Minibinder design against a Flavobacteriaceae T9SS sorting-domain protein

A tryptophan near the N-terminus, the only one in the sequence, marks the site considered here. The target is a T9SS type A sorting domain-containing protein from Flavobacteriaceae, possibly a single domain of it, and the binder is a 76-residue minibinder. Every structure and binding change below is a computational prediction rather than an observation.

Target sequence: MSKMWYITTVDGFKYYSEVDVAIKPSVLYAISPNPAINQITVSYKLNEVGSAYLMILGSYGTTNDSNNYVLDLNSTETTIDISNYPNGFYTVALICNGQIIDAKNLVKQ

Starting binder: DVKVEIVIGPLLYSSKDENAVILNILVDIDNIIVVIKLYKKGGYKIFSDLGEELSEKQLKILKEIAKKQREEVEKL

Each design is made from, and judged against, the best one so far, called the parent. The starting binder is the first parent, and it cannot be placed on the target with confidence.

Design 1. I'd call I65→V + K68→G neutral for predicted binding to the target. Both substitutions shorten side chains in the binder's helix, and the second also removes a positive charge. Neither this design nor the parent has a reliable pose, so there are no contacts to compare. The starting binder remains the parent.

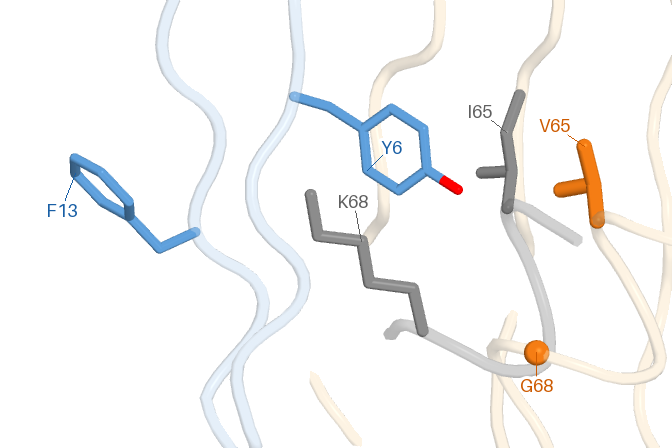
I65→V + K68→G with target Y6 and F13, showing old side chains in gray, new ones in orange and target residues in blue. Here and below, any dashes link polar atoms that lie close in one sampled model; a bond that most other predictions lack is treated as absent in the text.

Design 2. Our calculations indicate that I8→T + L26→F disfavors complex formation with the target. The binder's first strand takes on a smaller, more polar side chain, and its second strand an aromatic ring. With no dependable pose before or after, contacts cannot explain the decline. Neither substitution is kept.

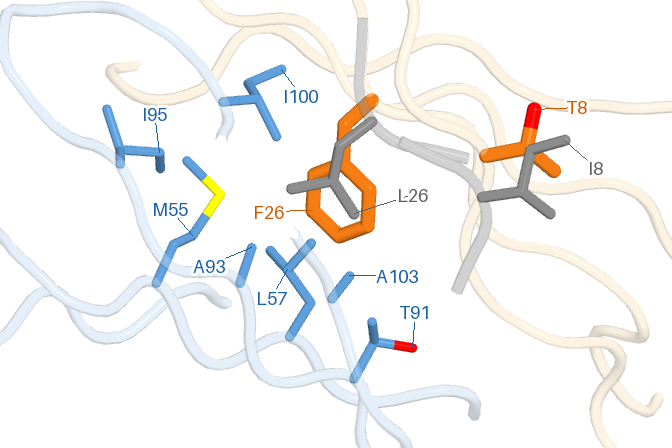
L26→F + I8→T, with target residues including L57, T91, A93 and I100.

Design 3. Looking at P10→L, the predicted binding verdict is favorable. The binder now has a credible pose, with its new leucine resting against target T8. Proline lacks a backbone NH and fits poorly in a regular strand, so leucine may help both by letting the first strand extend and by supplying a larger nonpolar surface. This design becomes the parent.

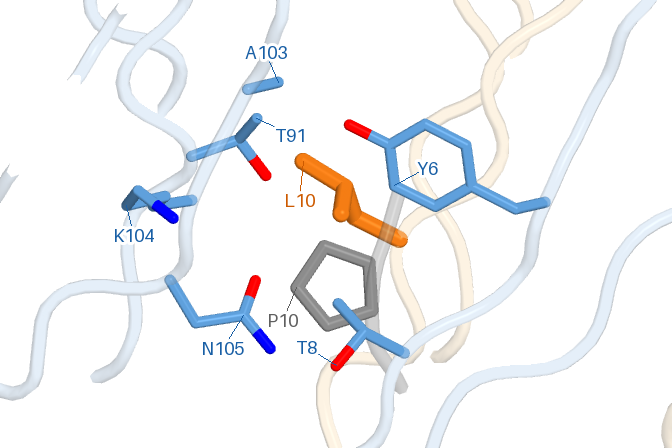
P10→L with the binders superimposed, showing target residues including T8, A103, K104 and N105.

Design 4. The effect of I6→D + L12→W on predicted binding, judged against the parent, is a reduction. In the parent, binder I6 on the first strand grazes target M4, while L12 in the following loop grazes target V10 and F89. The variant has no reliable pose. Either a charge or a bulky indole could disturb these light nonpolar contacts, and both substitutions are dropped.

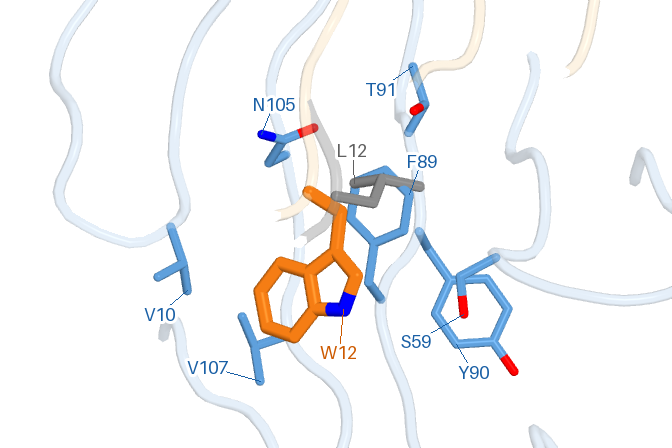
L12→W, with target residues including V10, F89 and N105.

Design 5. I'd call L26→H a clear loser for predicted binding, by a large margin. Binder L26, on the second strand, lies against target L57 and I100; with histidine there, the binder can no longer be placed. A flat, polar ring is probably a poor match in shape and chemistry for these aliphatic neighbors. The leucine stays.

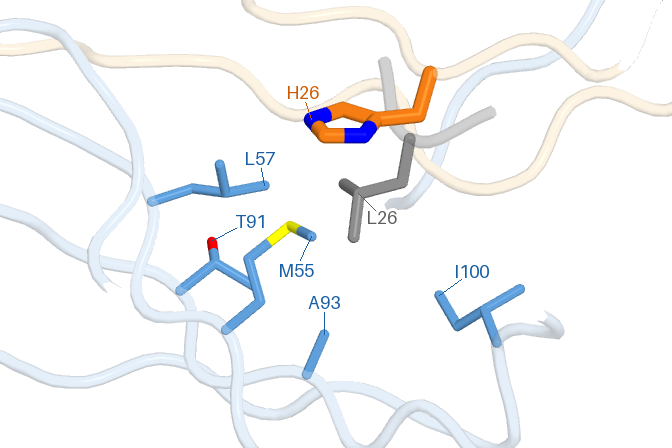
L26→H, with target M55, L57, T91, A93 and I100.

Design 6. Our calculations indicate that N24→Q disfavors complex formation. Binder N24, also on the second strand, sits against target L57 and hydrogen-bonds to target T91. Glutamine offers the same amide one methylene farther out, yet the pose becomes uncertain, which suggests that reach matters as well as chemistry. The parent is unchanged.

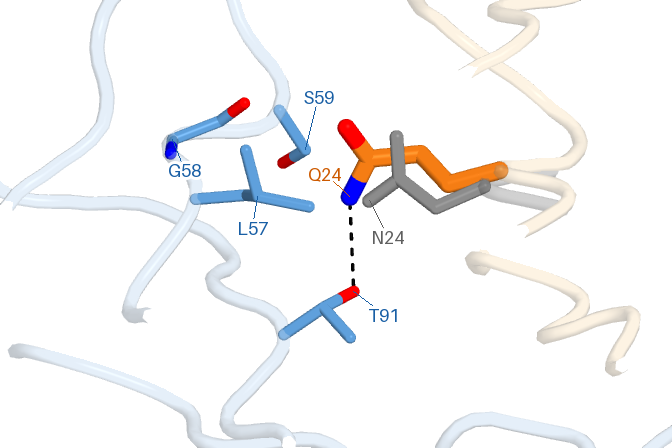
N24→Q, with target L57, G58, S59 and T91.

Design 7. Looking at I6→F + S14→V + D28→Y + K37→Y, the predicted binding verdict is strongly unfavorable. In the parent, binder I6, S14 and D28 only skim the target, at M4, F89 and G98/I100 respectively, while K37 on the third strand hydrogen-bonds to the backbone of target G58. No trustworthy pose remains. The added aromatic bulk or the loss of the lysine may be responsible, but the causes cannot be separated. None is carried forward.

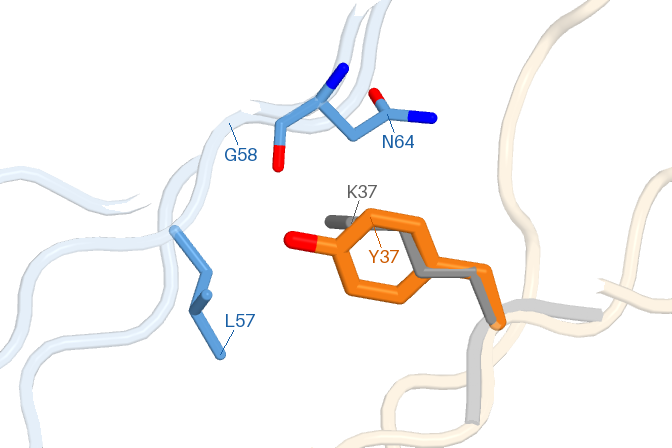
K37→Y with the binders superimposed, showing target L57, G58 and N64.

Design 8. The effect of D28→N + K45→S + K68→R + Q69→A on predicted binding is an improvement over the parent. Binder D28 only brushed target G98 and I100, whereas N28 hydrogen-bonds to their backbones and nestles against Q99 and I100. Unlike a carboxylate, an amide can donate to backbone carbonyls, making this a plausible contributor, though it is not isolated. On the fourth strand, S45 gives up the lysine's hydrogen bond to the backbone of target T62. In the helix, A69 loses the glutamine's contact with target W5, and position 68 has no consistent partner before or after.

Elsewhere, binder E5, L10 and I33 pick up target Q99, K104 and G98 respectively, while binder L76 leaves target Y15. All four substitutions pass into the new parent.

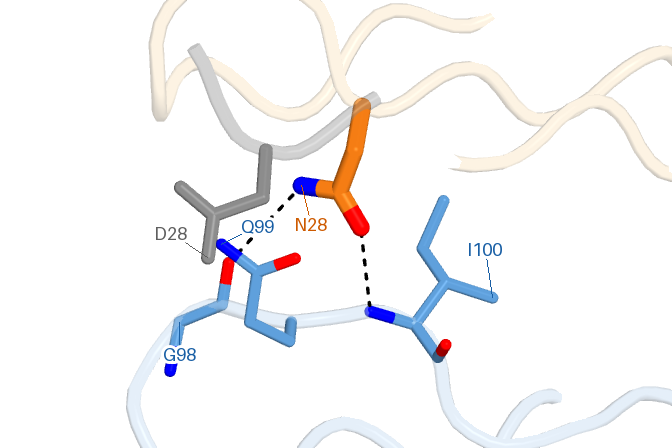
D28→N, with target G98, Q99 and I100.

Design 9. I'd call E5→T + I6→V a winner for predicted binding, by a large margin. At binder position 5, a hydrogen bond to target Q99 gives way to a backbone-to-backbone bond with target S17. Binder V6 keeps the contact with target I100 and adds Y16, although binder L10 loses target T91. Threonine and valine are both compact, β-branched strand formers, so together they may help the first strand pair with the target's. Both are carried forward.

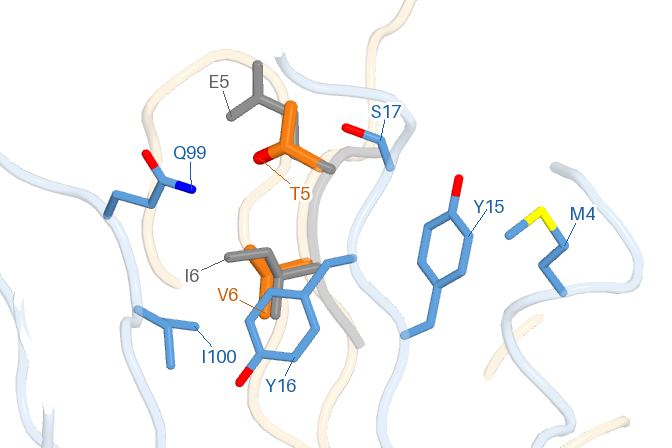
E5→T + I6→V, with target residues including Y16, S17, Q99 and I100.

Design 10. Our calculations indicate that V4→A + L11→I + N19→I + L26→F strongly disfavors complex formation. Binder V4 and N19 are loop residues with only glancing contacts. Binder L11 lies against target D11 and G12, with backbone hydrogen bonds to target D11 and N105, and binder L26 covers target L57. The variant cannot be placed reliably. A ring at position 26 is suspect after design 5, but branching at position 11 could also interfere. The parent stands.

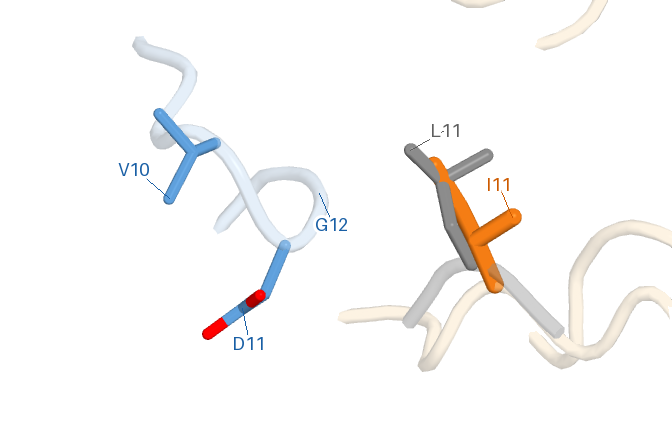
L11→I with the binders superimposed, showing target V10, D11 and G12.

Design 11. Looking at N24→K + L26→Y + D49→A + E72→D, the predicted binding verdict is strongly unfavorable. In the parent, binder N24 hydrogen-bonds to target T91 and the G58 backbone, and shares target L57 with binder L26. Binder D49, in a loop, hydrogen-bonds to target Y53 and N68 and lies against M55, while helical E72 just reaches target T8. No credible pose survives. With several well-connected side chains replaced at once, no single one can be blamed, and the set is discarded.

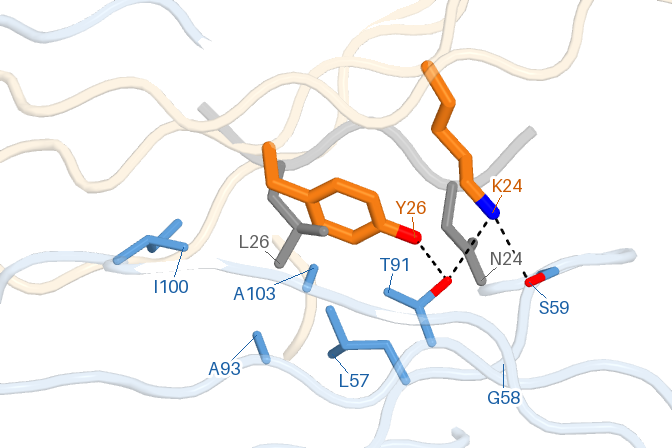
L26→Y + N24→K, with target residues including L57, G58, T91 and A93.

Design 12. The effect of V4→L + N24→D on predicted binding is a reduction. Binder L4 skims target M1, Y15 and S17 just as valine did. Binder D24 keeps a hydrogen bond to target T91 and adds S59, but loses L57 and the G58 backbone; binder K37 also loses its salt bridge to target D65. Aspartate has asparagine's reach without its donor group, which may explain the decline, although position 4 changes too. Neither is kept.

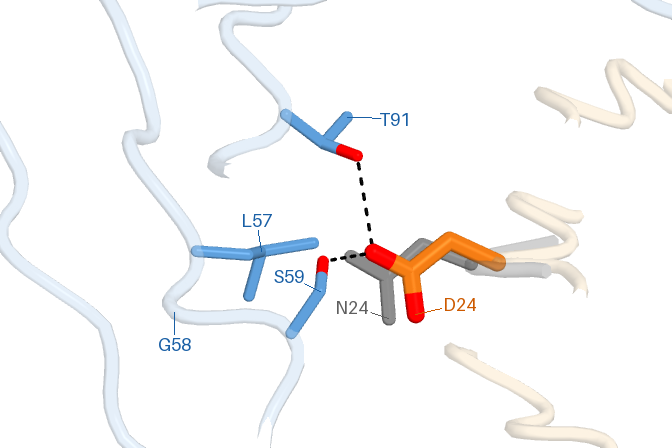
N24→D, with target L57, G58, S59 and T91.

Design 13. I'd call V6→P a loser for predicted binding, and a heavy one. The proline still touches target I100 but trades Y16 for M4. Its neighbors on the binder suffer as well: T5 and V7 lose their backbone bonds to target S17 and Y15, and V7 leaves target F13. Proline's constrained backbone probably breaks the strand pairing, and new side-chain contacts from binder V7, I8 and L10 do not compensate. Valine is retained.

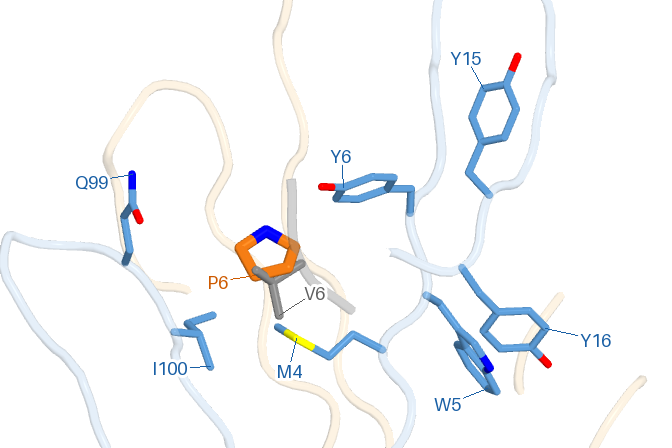
V6→P, with target residues including M4, Y15, Y16 and I100.

Design 14. Our calculations indicate that G9→S + N28→D + I65→M + R68→K strongly disfavors complex formation. Binder G9 pairs its backbone with target F13, whereas S9 merely grazes target T8, perhaps because the pairing leaves little room for a side chain. Binder D28 loses the hydrogen bonds to the G98 and I100 backbones, mirroring design 8. In the helix, M65 lets go of target M1, and K68 moves from target W5 to D11. Any of these could contribute, and the parent stays.

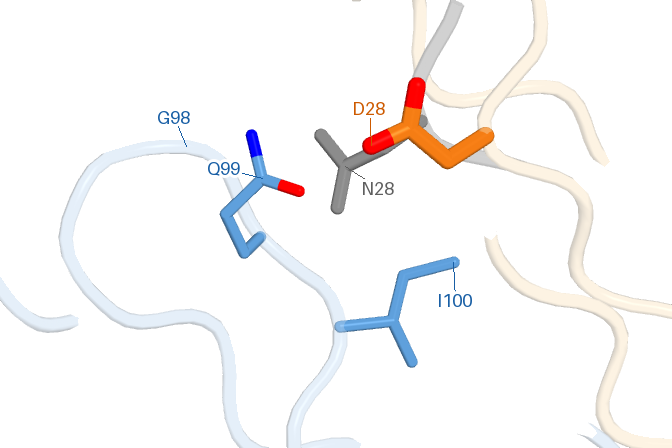
N28→D, with target G98, Q99 and I100.

Design 15. Looking at L11→D, the predicted binding verdict is strongly unfavorable. The new aspartate loses the leucine's contact with target D11 and G12 and its backbone hydrogen bonds, keeping only a faint touch on target N105. The binder shifts, and its T5, V6 and V7 lose target S17, Y16 and F13 respectively. Repulsion from the target's aspartate, together with a weaker preference for strands, is a likely cause. The substitution is dropped.

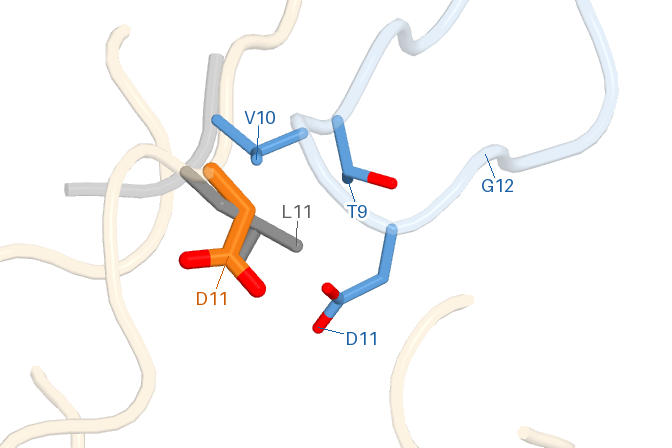
L11→D, with target T9, V10, D11 and G12.

Design 16. The effect of N24→A on predicted binding is a large reduction. Alanine has no amide to offer target T91 or the G58 backbone and less surface for L57, and the binder has no dependable pose. Alongside the glutamine result, this suggests that the spot needs a polar group at asparagine's length. Binder N24 stays.

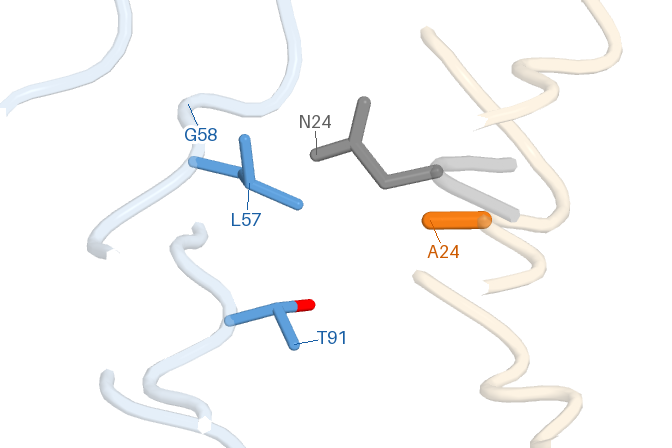
N24→A, with target L57, G58 and T91.

Design 17. I'd call L23→M + Y39→P a winner for predicted binding. On the second strand, binder M23 settles against target F13, which leucine only grazed; a longer, flexible thioether suits an aromatic ring. On the third strand, P39 exchanges the tyrosine's contact and hydrogen bond with target G61 for contact with T62. Binder V21, L26 and K37 gain target G61, A93 and T62 respectively, while binder L11, L12 and V21 lose side-chain contact with target D11, S59 and Y60. The credit cannot be divided, and the pair defines the new parent.

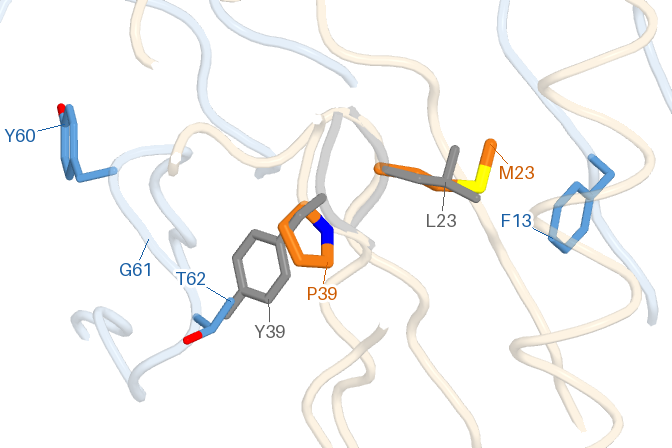
Y39→P + L23→M, with target F13, Y60, G61 and T62.

Design 18. Our calculations indicate that V6→K + S14→G is roughly neutral toward complex formation. Binder K6 still lies against target Y16 and I100, presumably through its aliphatic stem, and adds a hydrogen bond to the I100 backbone. Binder L26 also reaches target I100, but binder T5 loses its backbone bond to target S17, so gains and loss may cancel. Binder G14 brushes target F89 as serine did. The parent is retained.

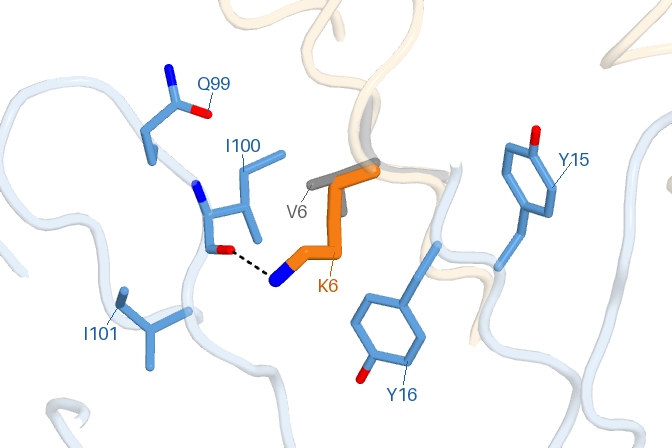
V6→K, with target residues including Y16, Q99 and I100.

Design 19. Looking at T5→D + V6→I + L10→P + L12→D, the predicted binding verdict is strongly unfavorable. The pose shifts: binder D5 loses the backbone bond to target S17, and I6 leaves target Y16 and I100 to graze W5. Binder P10 keeps target K104 and N105 but loses A103, while D12 sets a charge against target F89. Undoing design 3 with a proline plausibly contributes, though it is not tested alone here. None of these is kept.

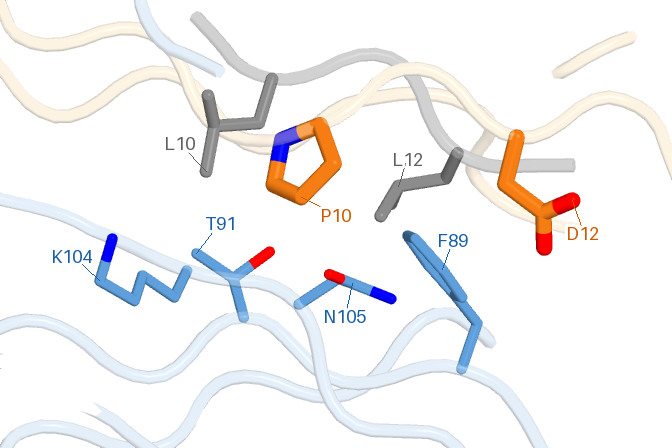
L10→P + L12→D with the binders superimposed, showing target F89, T91, K104 and N105.

Design 17 is the best overall, combining its own substitutions with those of designs 3, 8 and 9. It is predicted to bind far better than the starting binder, with a confidently modelled interface.

Final binder: DVKVTVVIGLLLYSSKDENAVIMNILVNIDNIIVVIKLPKKGGYSIFSDLGEELSEKQLKILKEIAKRAREEVEKL

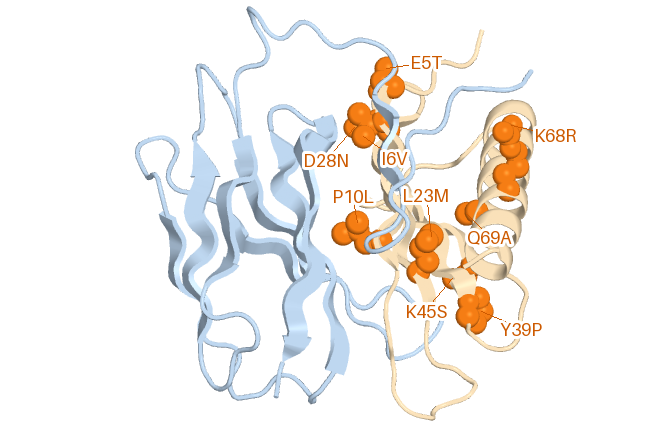
The whole final complex, with the target in pale blue, the binder in pale orange and side chains that differ from the start as orange spheres.

The predictions favor, first, a binder strand that pairs with the target's backbone, running binder T5, V7, G9 and L11 along target S17, Y15, F13 and D11. Threonine at 5 and valine at 6 work well together, and position 6 also appears to tolerate lysine, whose stem can lie against target Y16 and I100. Leucine suits position 10, against target A103, K104 and N105. Glycine is the safer choice at 9, although it is never varied alone. Proline at 6 or 10 and aspartate at 11 are best avoided.

Second, they favor precisely sized side chains around target L57. Binder position 24 wants asparagine, reaching target T91 and the G58 backbone; every longer, shorter or charged replacement appears in a design predicted to bind less well. Position 26 wants leucine, against target L57 and A93. Every design with a ring there fares worse, though only histidine is tested alone. At 28, asparagine appears preferable to aspartate for the backbones of target G98 and I100.

The remaining contacts have less direct support. Binder M23 and A69 meet target F13, I65 and R68 meet target W5, and P39 meets target T62. Binder K37 bonds to the target's G58 backbone and D65, and binder D49 to target Y53 and N68. The predictions favor preserving these while keeping the paired strand regular, the amides at 24 and 28 in place, and bulky rings away from target L57.